Student: The target is the PRD domain protein EF_0829/AHA_3910 from Morganellaceae: MVKNNLEPMEVTKELLLTISDRLKEIGSYTTNIQQQMMESHVKAMVLRAKTGELLPAVDKSLFTDISLESMQLAEQIINMLPGLAIEEAWLLSVHFEIARANS

The starting design is a 63-residue minibinder: MKKARAVYYLFSYFENLDKEDFREFFKALSKRSKLFKRLADALEDVKFPKEFQEVIKEVKELD

This is the structural model for those sequences.
Amino acid sequence: MVKNNLEPMEVTKELLLTISDRLKEIGSYTTNIQQQMMESHVKAMVLRAKTGELLPAVDKSLFTDISLESMQLAEQIINMLPGLAIEEAWLLSVHFEIARANS
Amino acid sequence: MKKARAVYYLFSYFENLDKEDFREFFKALSKRSKLFKRLADALEDVKFPKEFQEVIKEVKELD
Repeated sequence: MVKNNLEPMEVTKELLLTISDRLKEIGSYTTNIQQQMMESHVKAMVLRAKTGELLPAVDKSLFTDISLESMQLAEQIINMLPGLAIEEAWLLSVHFEIARANS
Repeated sequence: MKKARAVYYLFSYFENLDKEDFREFFKALSKRSKLFKRLADALEDVKFPKEFQEVIKEVKELD
């Protein structure tokens, strides 16, 4: 569990370390540009959790082809922070699916 | 309401990318053809800079 009083930068770092470990466990990796895009997404997601900003409405059907592995990882990461809606996992899972495609 | 506006959030880093970096990222997405097509269709209604819109169309046509 991530501590509630950490600064957004520290929370982001902790999440990214966890993501890195989990991708290694499933034999996946990110390229440099994929990593930069994912880091920016996670940083913005942490800020949304802190401010209470919500995502706009998201159509779940856009994500029906994401693997169970990628979606489950995304849900695990989302559950490390309070206040994030499940739609955050749907978006985050795209980054993991792209990484899985590298292998 | 455009139900695809949240998809733009996947590209929050786009202001730090040049066209070639954006193409690289979007081509990686195209390896998942069905996911890519759904996201690419959703992105057609989002106002990216014109050069990025060209990349989206280009990659969409490759598959």

Where do they meet?

Tutor: The structures and binding outcomes here are all computed, not measured. The binder's first three helices cover a largely helical site. The target offers hydrophobic side chains at Ile33 and Met37, at Leu91, Val94 and Ile98, and along a stretch containing Pro56, Val58 and Leu62. Its charged residues there include Arg48, Glu53, Asp59, Asp65 and Glu97. Each round swaps binder residues in the baseline, the best design so far.

Student: How does Ala28→Ser, in helix 2, compare with the starting design?

Tutor: It probably matches it, so the baseline stays. Alanine only grazes the target's Gln34 and Ile98. Serine's hydroxyl adds a hydrogen bond to Gln34, perhaps gaining little over bonding to water.

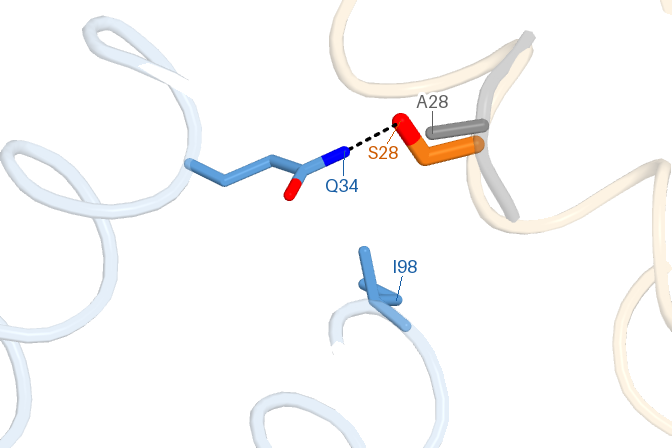
Ala28→Ser beside target Gln34 and Ile98, with the old side chain gray, the new one orange and target residues blue. Throughout, dashed lines are the polar contacts of just the one model drawn; only those that persist from model to model count as bonds in the text.

Student: Gain, loss or no change from Tyr13→Phe with Leu29→Met?

Tutor: A predicted loss. In helix 1, Tyr13 lies against the target's Gln36, Met37 and Ser40 and hydrogen-bonds to Gln36, while Leu29 in helix 2 meets target Ile98. Phenylalanine lacks the hydroxyl and methionine is more flexible, but the variant cannot be placed reliably, leaving the cause open.

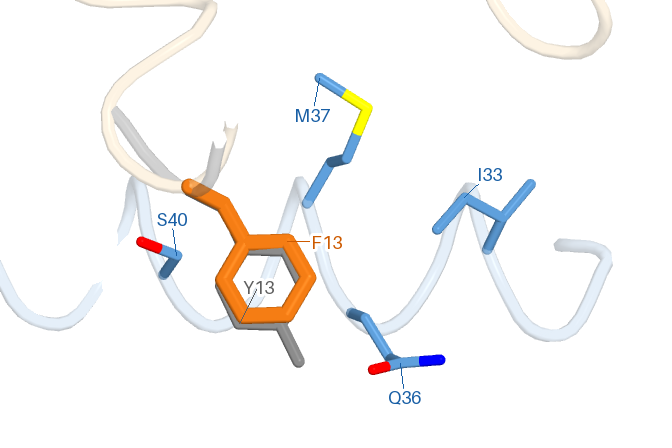
Tyr13→Phe near target Ile33, Gln36, Met37 and Ser40.

Student: How is binding affected by Tyr9→Asn, Asp21→Tyr, Arg32→Leu and Arg38→Leu together?

Tutor: Very negatively, in the prediction, and the binding position becomes uncertain. The swaps remove Tyr9's ring from the target's Arg48, Leu55 and Pro56, and alter a contact with its Ile33. They also give up both arginines' salt bridges, to target Glu97 and Asp65. No single swap can be blamed.

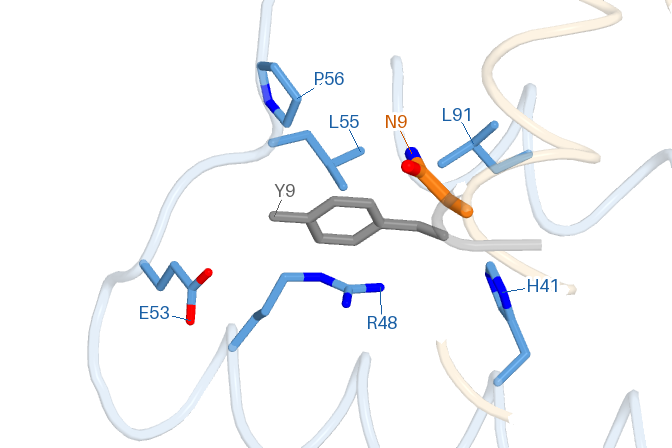
Tyr9→Asn, overlaid on the earlier design's pose, with target His41, Arg48, Glu53, Leu55, Pro56 and Leu91.

Student: If I skip Tyr13→Pro, do I miss a better binder?

Tutor: No, it is expected to bind about the same. Proline gives up tyrosine's contacts, apart from brushing target Ser40, and the binder's Ser12 loses its hydrogen bond there. The binder's Phe25 picks up target His95. Tyr13 seems dispensable in this design, though the baseline retains it.

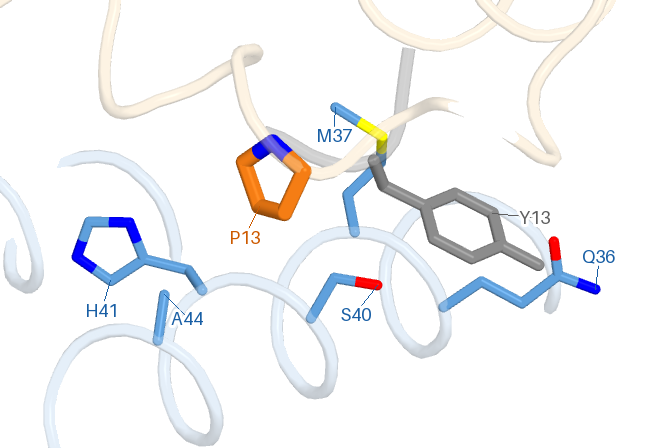
Tyr13→Pro near target Gln36, Met37, Ser40, His41 and Ala44.

Student: Evaluate Phe25→Tyr with Arg32→Ser against the baseline.

Tutor: The pair probably outperforms it and becomes the new baseline. In helix 2, Tyr25 keeps the ring's contacts with the target's Gln34, Met37 and Ile98 and adds Ile33. Ser32, in a loop, gives up the salt bridge to target Glu97 but removes a positive charge near target Arg100. Broader packing or less repulsion could each explain it.

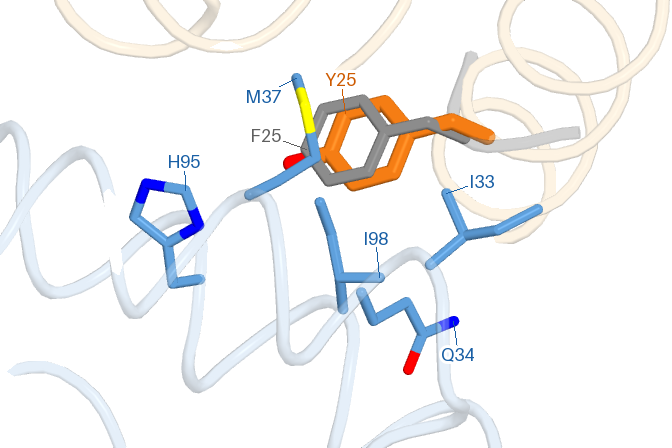
Phe25→Tyr among target Ile33, Gln34, Met37, His95 and Ile98.

Student: Is Lys3→Gly with Phe26→Ile a gain, a loss or neither?

Tutor: A large predicted gain, and both are carried forward. Position 3, in the opening loop, only skims the target's Ala57, Val58 and Asp59, with glycine also skimming Leu62. Neither residue at 26 holds a target contact. Glycine may free the backbone, but the contacts don't explain the gain.

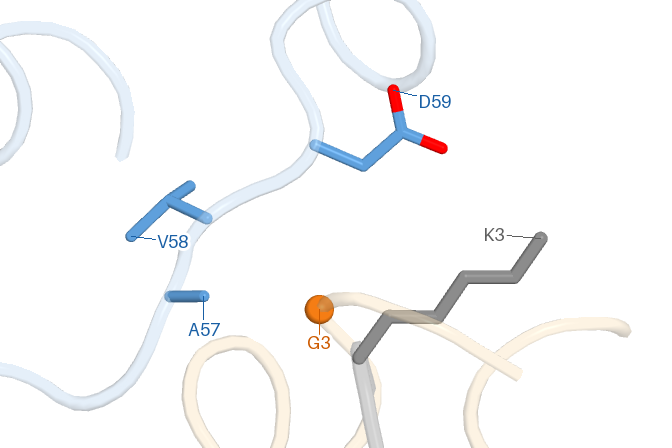
Lys3→Gly beside target Ala57, Val58 and Asp59.

Student: What do Arg5→Glu and Ala6→Pro do to binding?

Tutor: Little, by prediction, so neither is kept. Early in helix 1, Glu5 loses most of arginine's contact with target Pro56, while Pro6 extends alanine's contact with target Val58 to Pro56 and Leu91. The binder's Gly3 and Tyr25 gain hydrogen bonds to target Asp59 and His95, respectively. Gains and losses may cancel.

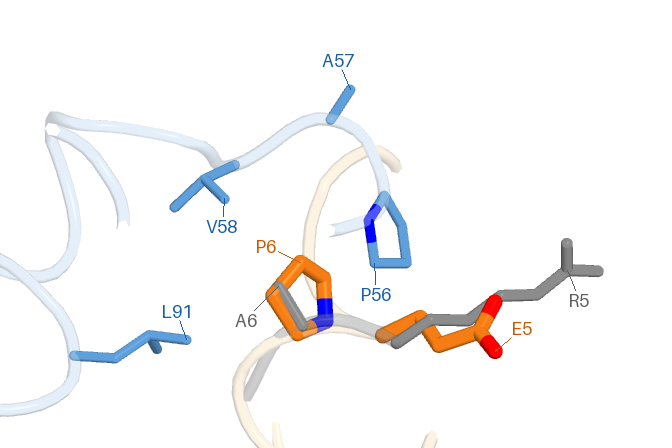
Ala6→Pro and Arg5→Glu near target Pro56, Ala57, Val58 and Leu91.

Student: I'm tempted to drop Ala6→Pro with Tyr13→Pro. Would I lose a better binder?

Tutor: No, drop it; predicted binding falls sharply. Pro6 reaches the target's Pro56 and Val58, but Pro13 again abandons tyrosine's contacts, and the binder's Arg5 and Tyr25 lose target Pro56 and Ile33. Each proline was tolerated in another setting. Since proline lacks a backbone NH, two may be more than helix 1 can accommodate.

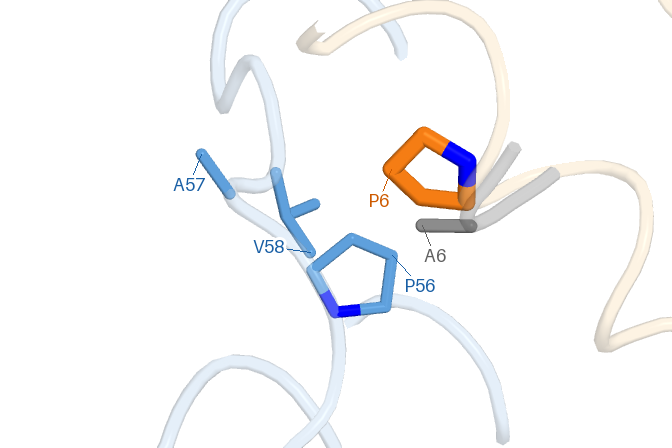
Ala6→Pro beside target Pro56, Ala57 and Val58.

Student: How does Leu17→His with Ala28→Ser measure up?

Tutor: It probably ties with the baseline, which stays. In the loop after helix 1, histidine loses leucine's contact with target Ile33. Ser28 again hydrogen-bonds to target Gln34, and again the design shows no net benefit.

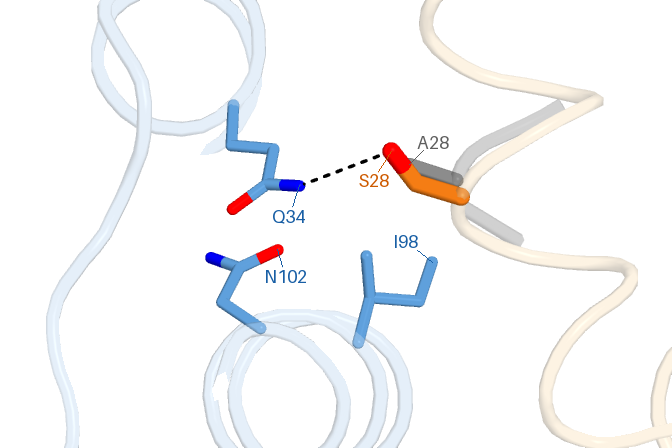
Ala28→Ser near target Gln34, Ile98 and Asn102.

Student: Gain, loss or no change from Lys2→Glu with Leu35→Trp?

Tutor: A large predicted loss. In helix 3, Leu35 rests against the target's Ile66 and Glu97, whereas tryptophan meets Asp65 instead. The binder's Leu39 and Ala42 lose target Val94 and Leu62, suggesting that the bulky ring displaces the helix. But Glu2 also puts a negative charge where lysine skimmed target Asp59, so either could contribute.

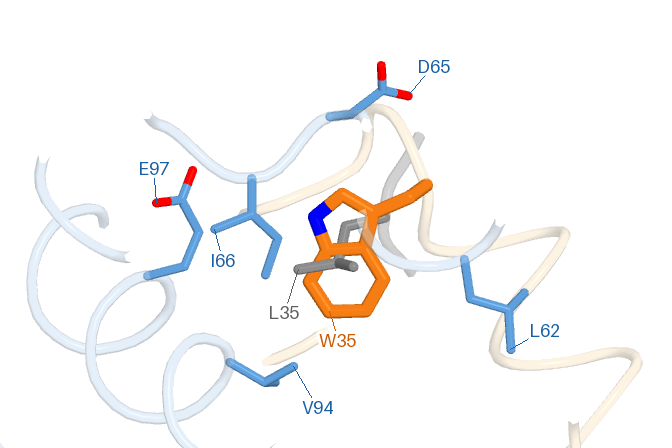
Leu35→Trp among target Leu62, Asp65, Ile66, Val94 and Glu97.

Student: How does binding respond to Lys34→Leu and Leu39→Val?

Tutor: The predicted effect is strongly negative. Leu34 still touches target Asp65, without lysine's complementary charge. The shorter Val39 no longer reaches target Val94, and the binder's Ala42 loses target Leu62. New hydrogen bonds from the binder's Arg38 to target Ser61 and Thr64 apparently cannot compensate.

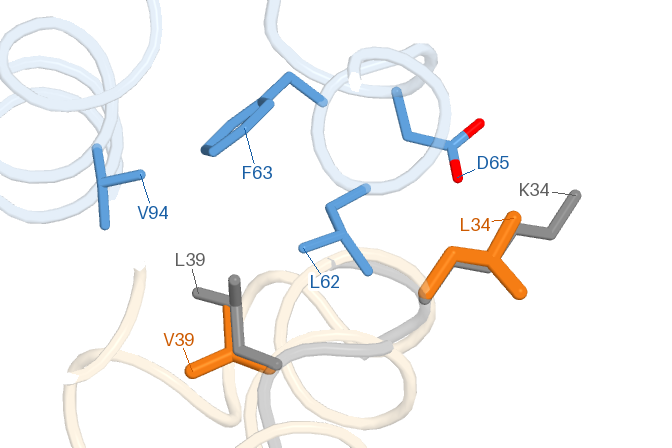
Lys34→Leu and Leu39→Val near target Leu62, Phe63, Asp65 and Val94.

Student: Would skipping Tyr9→Ser, Asp21→Met, Tyr25→Lys and Leu29→Ile together cost me a better binder?

Tutor: No, binding is expected to decline steeply, and no dependable arrangement emerges. One lost ring lay against the target's Leu55 and Pro56, the other against its Ile33, Gln34, Met37 and Ile98. Small serine and charged lysine seem poor substitutes, though the other two swaps also alter contacts with target Ile33 and Ile98.

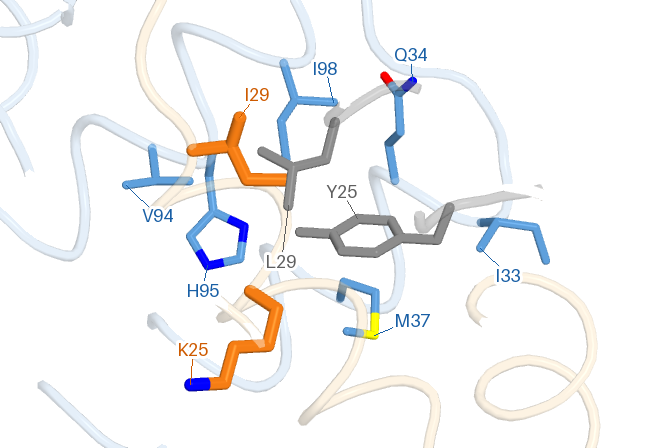
Tyr25→Lys and Leu29→Ile, overlaid on the earlier design's pose, with target Ile33, Gln34, Met37, Val94, His95 and Ile98.

Student: Assess Arg5→Met with Asp21→Pro against the baseline.

Tutor: It probably underperforms. Met5 still meets target Pro56, Pro21 still meets target Ile33, and the binder's Tyr25 gains a hydrogen bond to target His95. The contacts don't account for the decline; proline might strain helix 2.

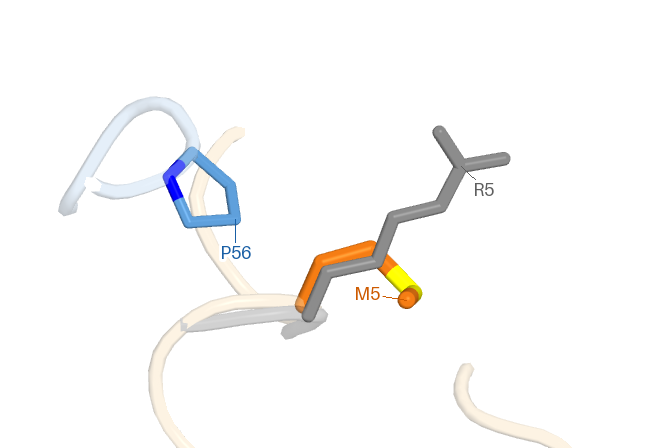
Arg5→Met beside target Pro56.

Student: Do Leu10→Thr and Leu29→Arg bring a gain, a loss or no change?

Tutor: A large predicted loss, with the binder's placement unresolved. Leu10 in helix 1 covers the target's Leu91 and Val94, and Leu29 covers its Ile98. A smaller polar residue and a charged one plausibly suit this greasy surface poorly, but their effects can't be separated.

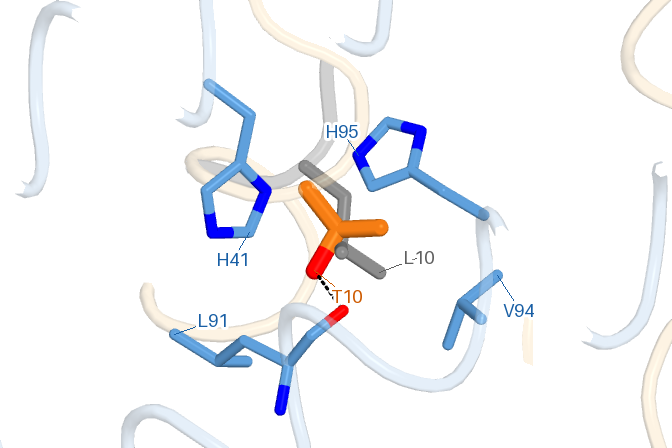
Leu10→Thr near target His41, Leu91, Val94 and His95.

Student: How is binding affected by Tyr9→Arg, Leu10→Met, Ala42→Val and Lys50→Glu?

Tutor: Positively, in the model, and all four enter the baseline. Arg9 loses a backbone-mediated hydrogen bond with target His41 but keeps Leu55 and Pro56 and forms a salt bridge with Glu53, despite the target's nearby Arg48. Flexible Met10 keeps target Val94 and trades Leu91 for His41 and His95. Val42 offers target Leu62 a larger side chain, while position 50, in helix 4, stays off the interface. The credit belongs to the set.

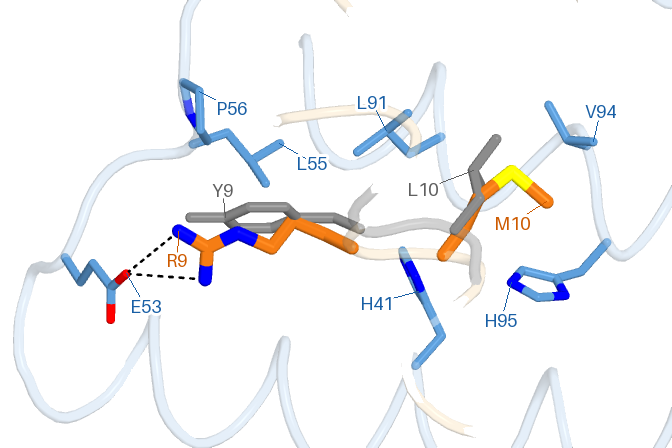
Tyr9→Arg and Leu10→Met among target His41, Glu53, Leu55, Pro56, Leu91, Val94 and His95.

Student: I'm tempted to leave out Phe11→Met. Would I miss a better binder?

Tutor: Yes, keep it; it is predicted to bind better and becomes the baseline. Both side chains meet target Met37 from helix 1. Elsewhere, the binder's Met1 gains target Leu62, and its Lys2 forms backbone hydrogen bonds with target Asp59, while binder Ala6, Arg9 and Ser12 each lose a contact. The flexible methionine may let the binder settle differently.

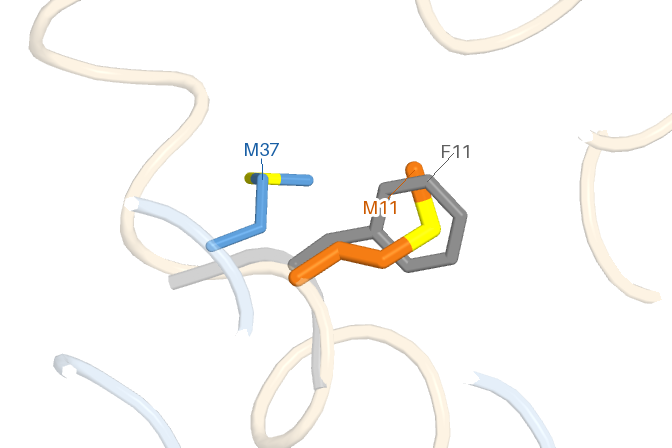
Phe11→Met beside target Met37.

Student: How does Lys2→Pro compare with that baseline?

Tutor: It probably falls far short. Lys2 lies against target Ala57 and hydrogen-bonds to Asp59, while proline just grazes the target's Ala57 and Val58. Proline has no backbone NH to donate and restricts the chain, which likely breaks that pairing.

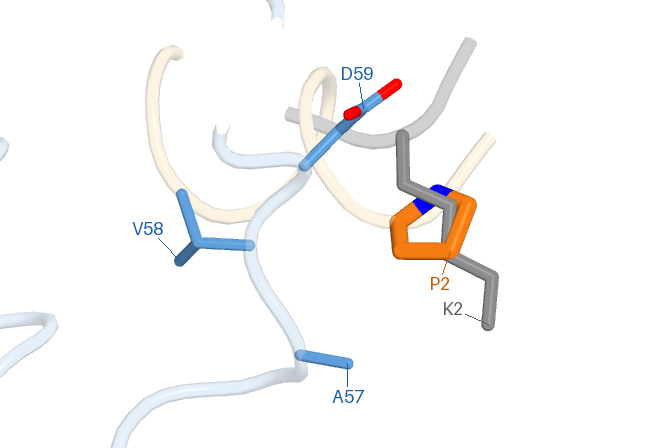
Lys2→Pro near target Ala57, Val58 and Asp59.

Student: Gain, loss or no change from Arg5→Phe?

Tutor: A large predicted loss. The ring hardly reaches target Pro56, which arginine lay against. The binder's Met1 loses target Leu62, and its Lys2 loses target Ala57 and the backbone-to-backbone bond with Asp59. The swap seems to unsettle the neighboring loop.

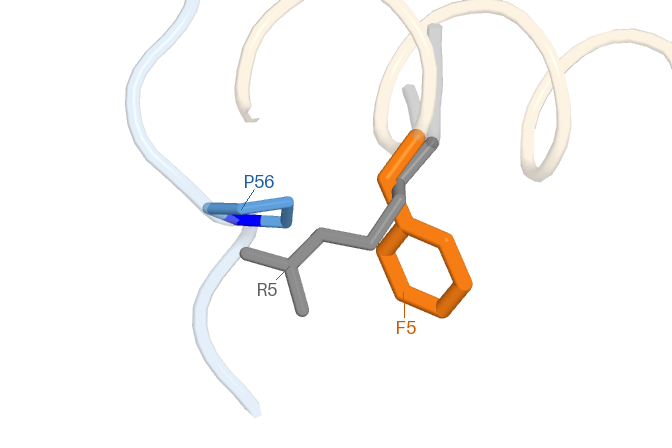
Arg5→Phe beside target Pro56.

Student: Which design comes out best overall?

Tutor: The one completed by Phe11→Met, which also carries Lys3→Gly, Tyr9→Arg, Leu10→Met, Phe25→Tyr, Phe26→Ile, Arg32→Ser, Ala42→Val and Lys50→Glu. Its interface is confidently modelled, and it is predicted to bind far better than the start: MKGARAVYRMMSYFENLDKEDFREYIKALSKSSKLFKRLADVLEDVKFPEEFQEVIKEVKELD

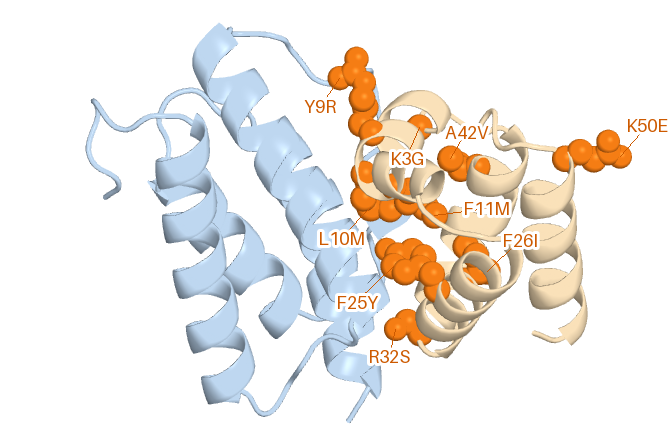
The whole final complex, with the target pale blue, the binder pale orange and side chains that differ from the start as orange spheres.

Student: So what does this target want from a binder?

Tutor: The predictions favor hydrophobic cover for the target's Met37, Leu91, Val94 and Ile98, supplied by the binder's Met10, Met11, Leu29 and an aromatic ring at 25. In helix 3, they favor aliphatic residues at 35, 39 and 42, facing target Ile66 and Leu62. Around these, the binder's Arg9 and Arg38 pair with target Glu53 and Asp65, Arg5 rests against target Pro56, and Gly3 follows a residue whose backbone can bond to target Asp59.

On the binder, the clearest things to avoid are proline at 2 and phenylalanine at 5. Combined swaps also caution against polar residues at 10, 25 or 29, extra bulk at 35, a shorter side chain at 39, and prolines at both 6 and 13. An added hydrogen bond alone, as from Ser28, need not improve predicted binding.